Mutations in a minibinder against a bacterial DUF7147 domain-containing protein

The binder covers one face of a helix in a bacterial DUF7147 domain-containing protein, along with neighbouring strands and loops. Glutamates and an arginine line the helix, and aliphatic and aromatic side chains form a nonpolar patch beside them.

Target sequence: MTQRFIKLGDGYGDVYELITLVESMPERVHQLLAFHTIKNDEEKTSIAAVFNPTEKGNFQPIYICLEGIPKPEGNTSNVRYDAFKELSEQINKPIIELVVPPSDTYHELELYYQQLIAVLRLNHIIRS

Starting binder, 83 residues: SRAEEYRRAIVRLSQRYAQAEAERRLAAFARLEGLSEGTYEMLRRIVRLAFLAIRDGLITTLEDLARLIRRGVEDARRMGLDQ

Folding the sequences together gives this model.
Amino acid sequence: MTQRFIKLGDGYGDVYELITLVESMPERVHQLLAFHTIKNDEEKTSIAAVFNPTEKGNFQPIYICLEGIPKPEGNTSNVRYDAFKELSEQINKPIIELVVPPSDTYHELELYYQQLIAVLRLNHIIRS
Amino acid sequence: SRAEEYRRAIVRLSQRYAQAEAERRLAAFARLEGLSEGTYEMLRRIVRLAFLAIRDGLITTLEDLARLIRRGVEDARRMGLDQ
Repeated sequence: MTQRFIKLGDGYGDVYELITLVESMPERVHQLLAFHTIKNDEEKTSIAAVFNPTEKGNFQPIYICLEGIPKPEGNTSNVRYDAFKELSEQINKPIIELVVPPSDTYHELELYYQQLIAVLRLNHIIRS
Repeated sequence: SRAEEYRRAIVRLSQRYAQAEAERRLAAFARLEGLSEGTYEMLRRIVRLAFLAIRDGLITTLEDLARLIRRGVEDARRMGLDQ
């Protein structure tokens, strides 16, 4: 099975695009994810949703808001992560949280996504 | 209602045009209608999501498309992006 990360937008506003996508078809969501990292000495979180594989392509899309949520404690940035937690409750699917390297560890974003897929497979969150 | 007008317009654009042309037509519509920057951004994001979901095979029917667009408009209103 082929997993592919699909980046939503280019910035901090993309949280709501992910939430909208999941809410429109919650029955097609396999798993909600959060990837916690430190980038430029700041804590950042990516949020993602794994959808069910397509029947024909053996293809599994993973939509991600890449490193768009700062640390969830004690400021206005908590609003975005709180919205994702509310989504998790709304659709009755837990968020699996992982600590990962920052995306700038790799010179190409696709290599970073390949690493995330390997981590997800090793943790039995998605299947090969 | 205004939400219904936006929903119908986005569905028509998504059905009839490639993404780049739909985005150009949406920009022209926003200018002619005097839409706020927030309203335009909301509609642009919904159009982008629709094309991604179609490309990826998550949306295969007009009902799926309508659900995504309806939810997008509802979420934007709830989050204060629609004015």

All structures and outcomes here are computed rather than measured, with each effect judged by comparing predicted interfaces. Every design is made from the template, meaning the best design so far, and compared with it. The first template is the starting binder, which meets the target through its third and fourth helices and the loop between them.

Arg45→Tyr changes a residue in the binder's third helix that lies against target Glu17 and forms a salt bridge with it. The design is predicted to bind far worse. It has no reliable placement on the target, plausibly because a neutral, rigid ring cannot replace arginine's pairing with the acid.

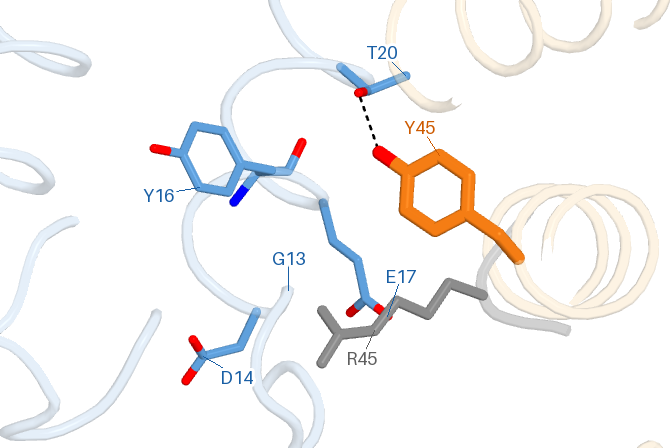
Arg45→Tyr near target Asp14, Tyr16 and Glu17, with the old side chain gray, the new one orange and target residues blue. Throughout, dashed lines are the polar contacts of just the one model drawn; the description keeps to bonds found in a majority of the models.

Met79→Gln, in the fourth helix, replaces a side chain resting on target Tyr16. Predicted binding is about the same, and the template stays. Glutamine also rests on the ring, so its similar length may suffice, although elsewhere binder Asp56 loses its salt bridge to target Arg4.

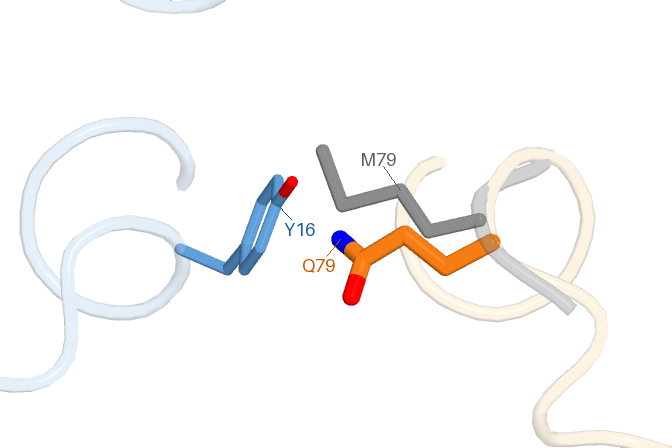
Met79→Gln beside target Tyr16.

Leu52→Thr + Met79→Glu alters the third helix's contact with target Ile6 and the fourth's with target Tyr16. The pair comes out behind in the prediction, with no dependable bound arrangement. Threonine offers less nonpolar reach and glutamate puts a charge beside an aromatic ring, so either could be responsible.

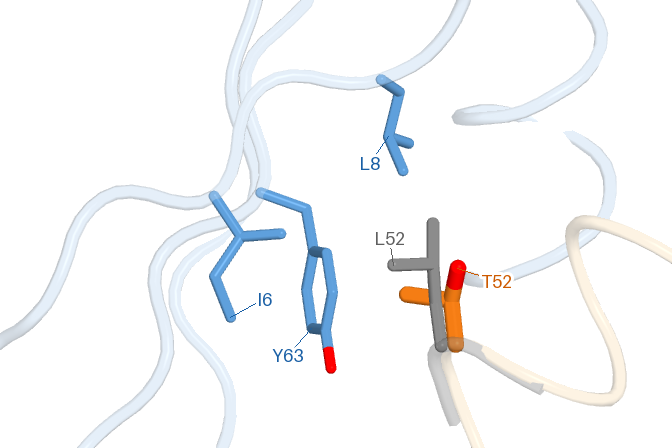
Leu52→Thr with target Ile6, Leu8 and Tyr63.

Leu49→Lys swaps a third-helix leucine that sits against target Glu17. Binding is predicted to be much weaker, and the binder's position becomes uncertain. Although lysine could in principle pair with the glutamate, this spot probably calls for nonpolar packing and tolerates a partly buried charge poorly.

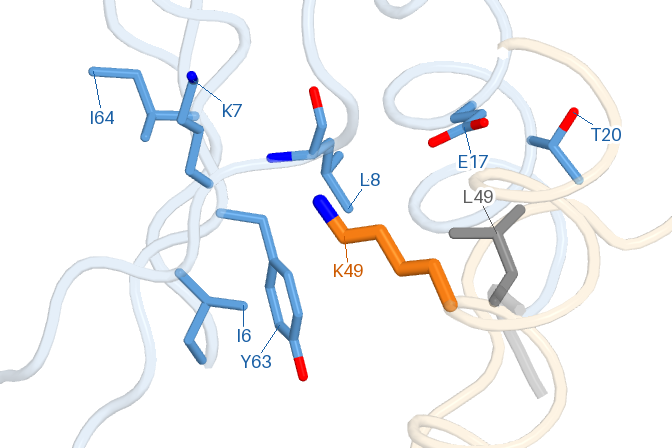
Leu49→Lys laid onto the template's pose, near target Leu8, Glu17, Thr20 and Tyr63.

Leu68→Asn falls in the fourth helix, where leucine nestles against target Leu21 and Ser24. This design comes out far behind in the prediction. No trustworthy complex emerges, perhaps because a polar amide is a poor cover for the target's leucine and is also less favorable in a helix.

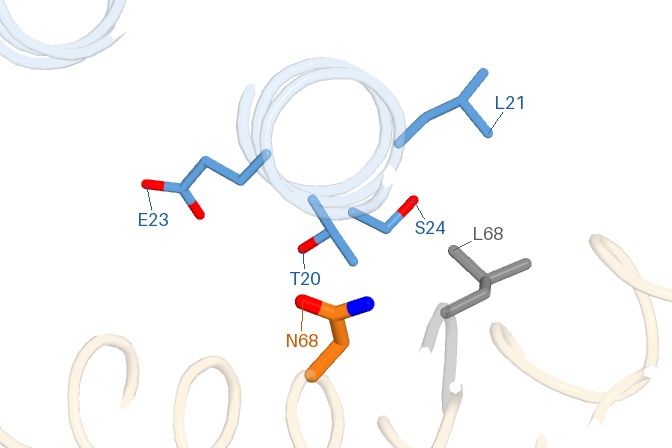
Leu68→Asn laid onto the template's pose, beside target Thr20, Leu21, Glu23 and Ser24.

Gly72→Thr adds a side chain where the fourth helix only grazes target Thr20. The design is predicted to bind worse, and its docking is unresolved. A branched side chain may crowd a place where glycine lets the two proteins approach closely.

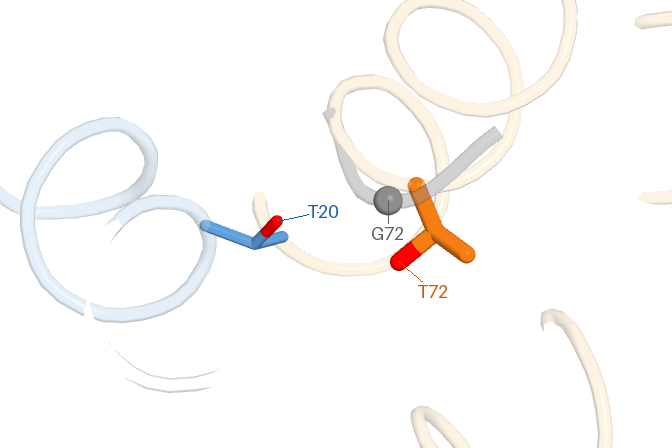
Gly72→Thr opposite target Thr20.

Leu49→Gly removes the leucine side chain that meets target Glu17. The prediction puts it far behind, without a settled binding mode. Glycine likely leaves a gap and loosens the helix, and like lysine it gives up leucine's compact nonpolar surface.

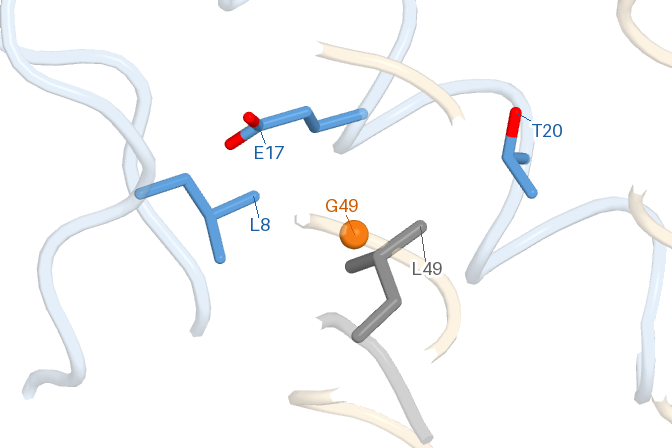
Leu49→Gly with target Leu8, Glu17 and Thr20.

Asp56→Asn neutralizes a third-helix residue that forms a salt bridge with target Arg4, hydrogen-bonds to target Tyr63 and touches target Ile6 and Phe59. It is predicted to bind better and becomes the template. Asparagine keeps only the Ile6 contact, but binder Leu52 now reaches target Tyr63, and binder Asp64 target Met25. Binder Arg45 trades its packing against target Glu17 for an added salt bridge to target Asp14, and binder Arg55 no longer sits near the like charge of target Arg4. The gain may reflect this wider resettling more than the amide itself.

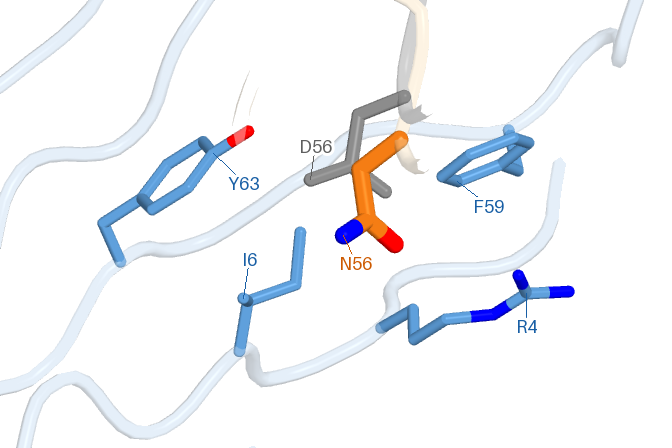
Asp56→Asn among target Arg4, Ile6, Phe59 and Tyr63.

Arg71→His + Asp75→Arg changes successive turns of the fourth helix. Binder Arg71 lies across target Thr20, Glu23 and Ser24, while binder Asp75 hydrogen-bonds to Thr20 and sits near the negative Glu23. The pair comes out ahead in the prediction, and both mutations join the template. His71 retains Glu23 and Ser24, and Arg75 leans on target Tyr16 and forms a salt bridge with Glu23, while binder Asp64 leaves target Met25. Turning repulsion into attraction is a likely reason, though neither mutation is tested alone.

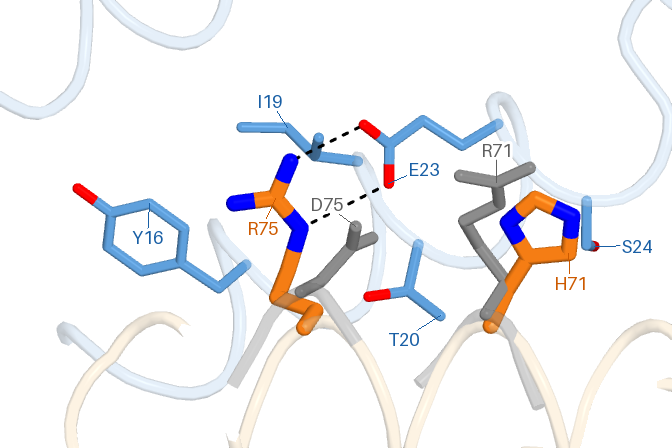
Arg71→His + Asp75→Arg facing target Tyr16, Thr20, Glu23 and Ser24.

Arg45→Gln + Ala53→Trp replaces an arginine that now touches target Gly13 and pairs with target Asp14 and Glu17, plus a third-helix alanine that just brushes target Leu21 and Tyr63. Predicted binding is far weaker, and the modelled complex is unreliable. The lost charge, an indole too large for the space, or both could account for it.

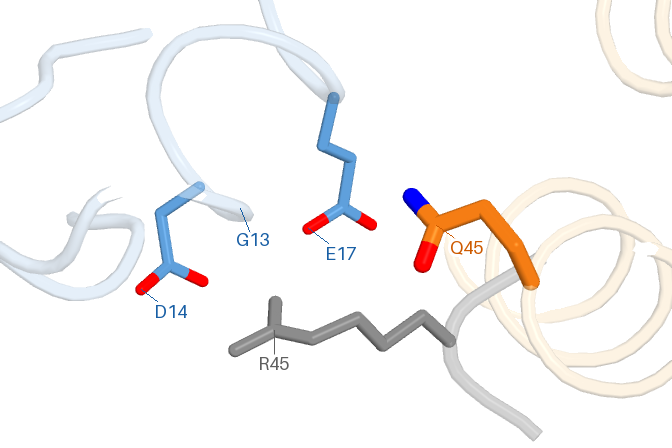
Arg45→Gln near target Gly13, Asp14 and Glu17.

Leu58→Ala + Leu68→Ile alters two binder leucines. Leu58, in the loop, tucks against target Leu21, Met25, Phe51 and Tyr63, with a backbone hydrogen bond to target Arg28, and Leu68 covers target Thr20, Leu21 and Ser24. The design is predicted to bind much worse and finds no clear seat. Alanine probably leaves the nonpolar patch uncovered, and isoleucine's branching may fit poorly, but their shares cannot be separated.

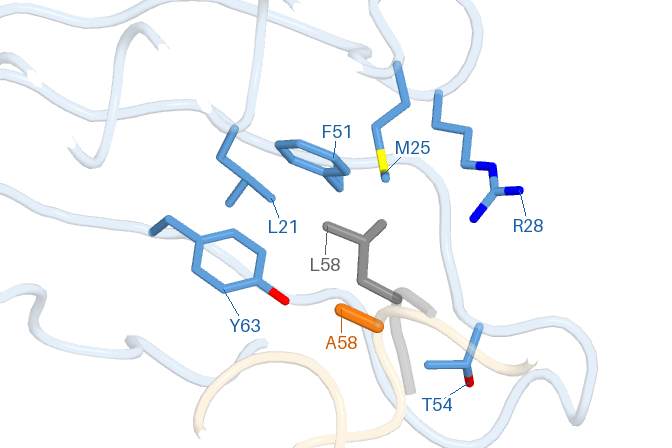
Leu58→Ala among target Leu21, Met25, Arg28, Phe51 and Tyr63.

Asn56→Asp restores the starting residue where asparagine touches target Ile6. The prediction is essentially level, so Asn56 stays. Aspartate contacts and hydrogen-bonds to target Tyr63, and binder Arg45 picks up target Tyr16. Asparagine's earlier advantage therefore seems to depend on the surrounding sequence.

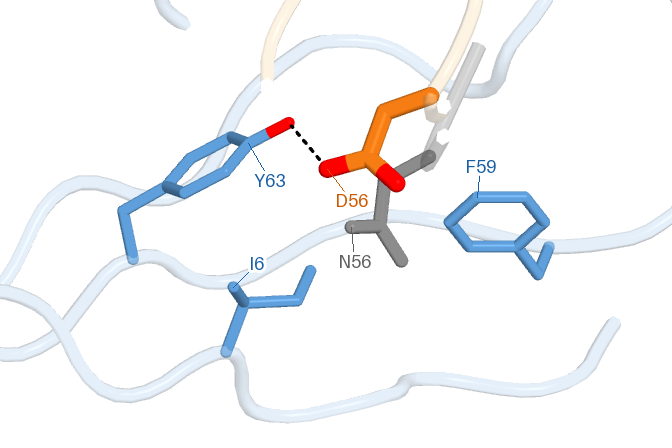
Asn56→Asp with target Ile6, Phe59 and Tyr63.

Arg67→Leu removes a fourth-helix arginine that hydrogen-bonds to the backbone of target Ser24, touches target Met25 and pairs with target Glu27, close to the positive target Arg28. Predicted binding hardly changes, and the template keeps arginine. Leucine only skims Ser24, and binder Leu49 loses target Leu21. Relief from repulsion may offset the lost bonds, or those bonds may contribute little.

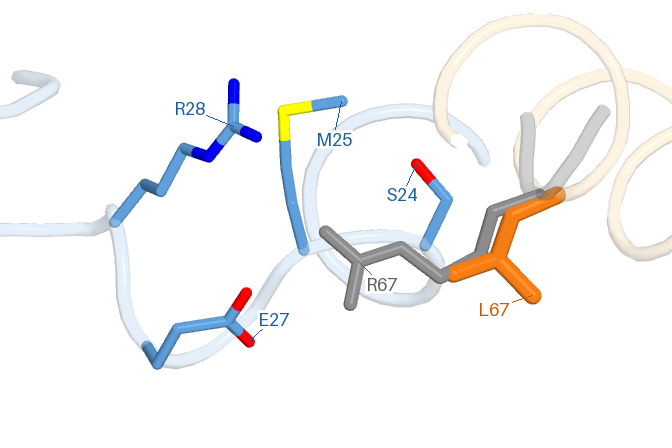
Arg67→Leu beside target Ser24, Met25, Glu27 and Arg28.

Leu52→Pro replaces the leucine lying against target Ile6 and Tyr63. It falls far behind in the prediction, leaving no credible interface to inspect. Proline lacks the backbone hydrogen that a helix uses for bonding, so it probably distorts the third helix as well as removing nonpolar contact.

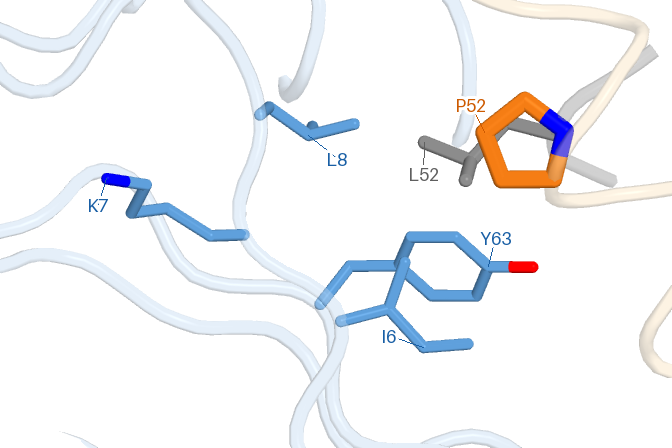
Leu52→Pro near target Ile6, Lys7, Leu8 and Tyr63.

Leu49→Met lengthens a side chain that now contacts target Glu17 and Leu21. The design is predicted to bind more weakly. Methionine keeps both partners and adds target Thr20, so the contacts do not explain the drop. The loss is smaller than those seen with lysine and glycine, suggesting that nonpolar character helps and that leucine's less flexible shape fits better.

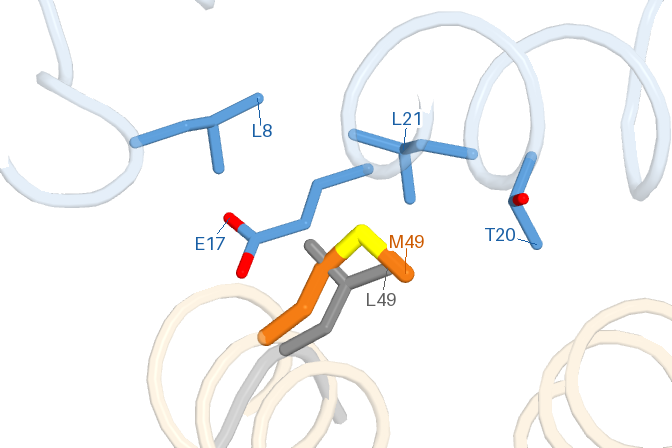
Leu49→Met with target Leu8, Glu17, Thr20 and Leu21.

Asp64→Glu + Met79→Gln changes the fourth helix's salt-bridge partner for target Arg28 and its methionine against target Tyr16. Together they are predicted to bind worse. Glu64 keeps the bridge, Gln79 scarcely reaches Tyr16, binder Leu49 loses target Leu21, and binder Arg67 is no longer near Arg28. Met79→Gln alone makes little difference on the starting template, which casts some suspicion on the longer acid, but the background has since changed.

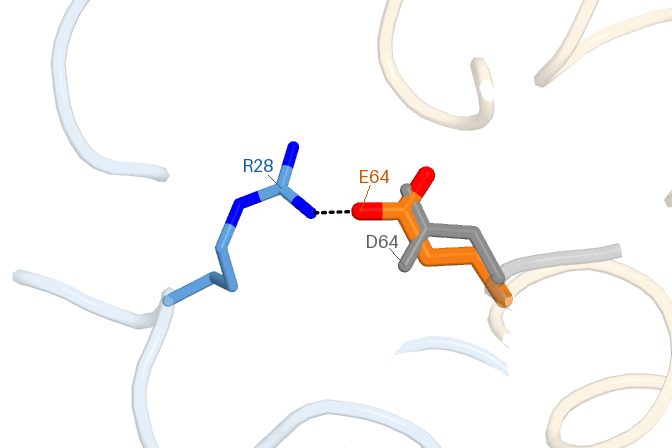
Asp64→Glu opposite target Arg28.

Leu32→Arg lies in the binder's second helix, with no persistent contact to the target. The design is predicted to bind more tightly and becomes the template. Arginine makes no lasting contact either, and binder Arg45 loses its touch on target Gly13, so the contacts leave the gain unexplained. An effect on the binder's own fold or overall charge is possible.

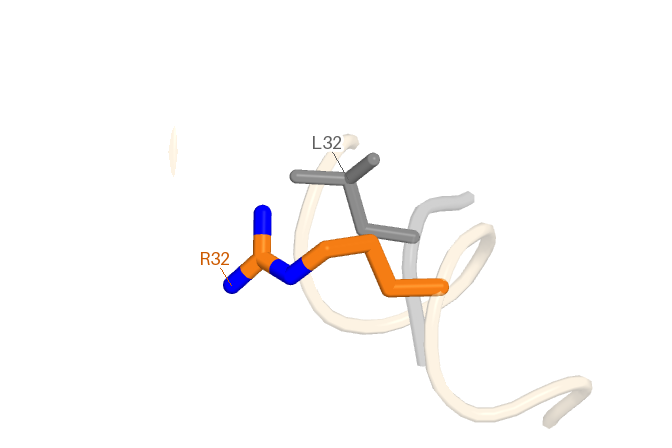
Leu32→Arg, with no target residue near enough to draw.

Asp64→Gly removes the acid paired with target Arg28. The design comes out about even in the prediction and is not carried forward. Glycine has no regular target partner. Binder Arg45 gains packing against target Gly13 and Glu17, binder Leu49 loses target Leu21, and binder Arg67 moves clear of Arg28. The salt bridge appears dispensable, or these shifts compensate for it.

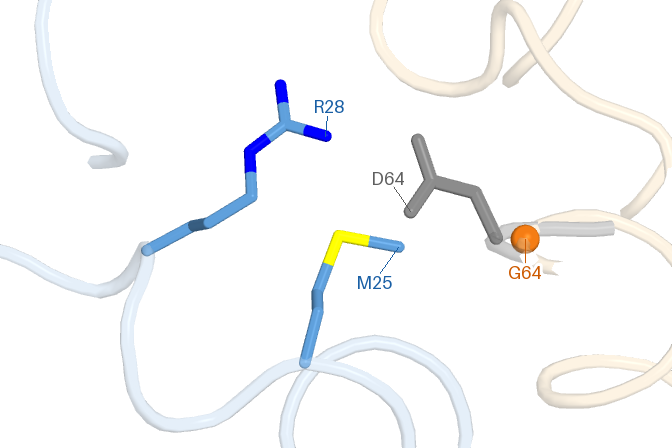
Asp64→Gly near target Met25 and Arg28.

Ala53→Phe + Arg67→Thr enlarges the alanine in glancing contact with target Leu21 and Tyr63, and shortens the arginine bonded to target Ser24 and Glu27. Binding is predicted to be far worse, with no well-defined placement. Since position 67 tolerates leucine, and the design with Trp53 also falls far behind, crowding at 53 is the likelier cause, although no design isolates it.

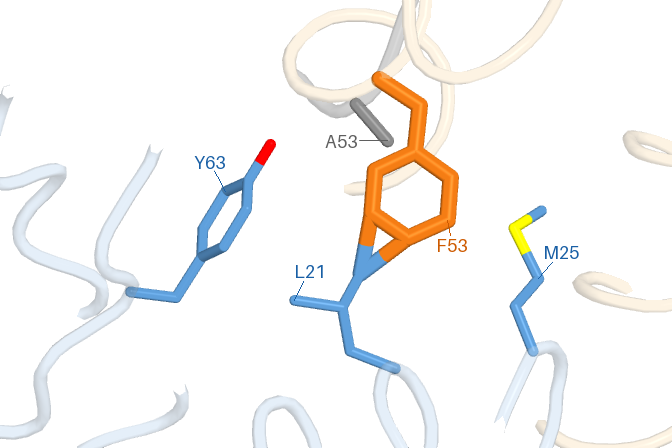
Ala53→Phe with target Leu21, Met25 and Tyr63.

The best design overall carries Leu32→Arg + Asp56→Asn + Arg71→His + Asp75→Arg. It is predicted to bind far better than the starting binder, and its interface is modelled with confidence.

Final sequence: SRAEEYRRAIVRLSQRYAQAEAERRLAAFARREGLSEGTYEMLRRIVRLAFLAIRNGLITTLEDLARLIRHGVERARRMGLDQ

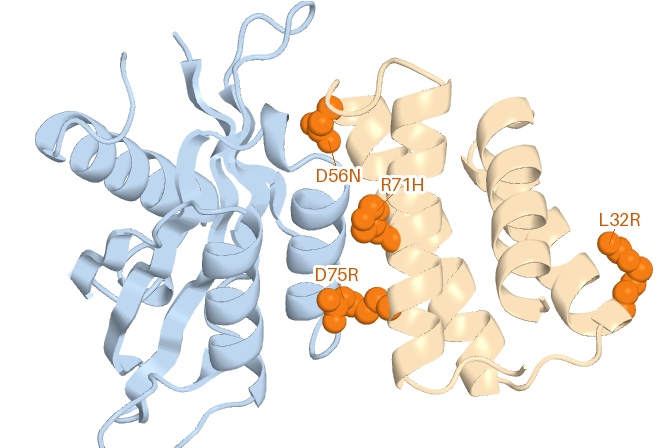
The final complex, with the target pale blue, the binder pale orange and the side chains that differ from the start as orange spheres.

The predictions favor a binder with a leucine core at its interface. Binder Leu49 and Leu68 cover target Thr20 and Leu21, binder Leu52 meets target Ile6 and Tyr63, and binder Leu58 sits among target Leu21, Met25, Phe51 and Tyr63. The evidence is clearest at position 49, where even methionine falls short, while Leu58 is changed only alongside another mutation.

Around that core, they favor positive side chains facing the target helix's acids: binder Arg45 at target Glu17, and binder Arg75, accompanied by His71, at target Glu23. There is more freedom at binder positions 56, 64, 67 and 79, each of which accepts a substitution with little predicted change in at least one template. Away from the interface, arginine is preferred to leucine at 32. The predictions argue against charged, polar or shortened side chains in the core, proline in the third helix, loss of the charge at 45, and added bulk at Gly72 and probably Ala53, where the binder seems to need small residues to lie close to the target.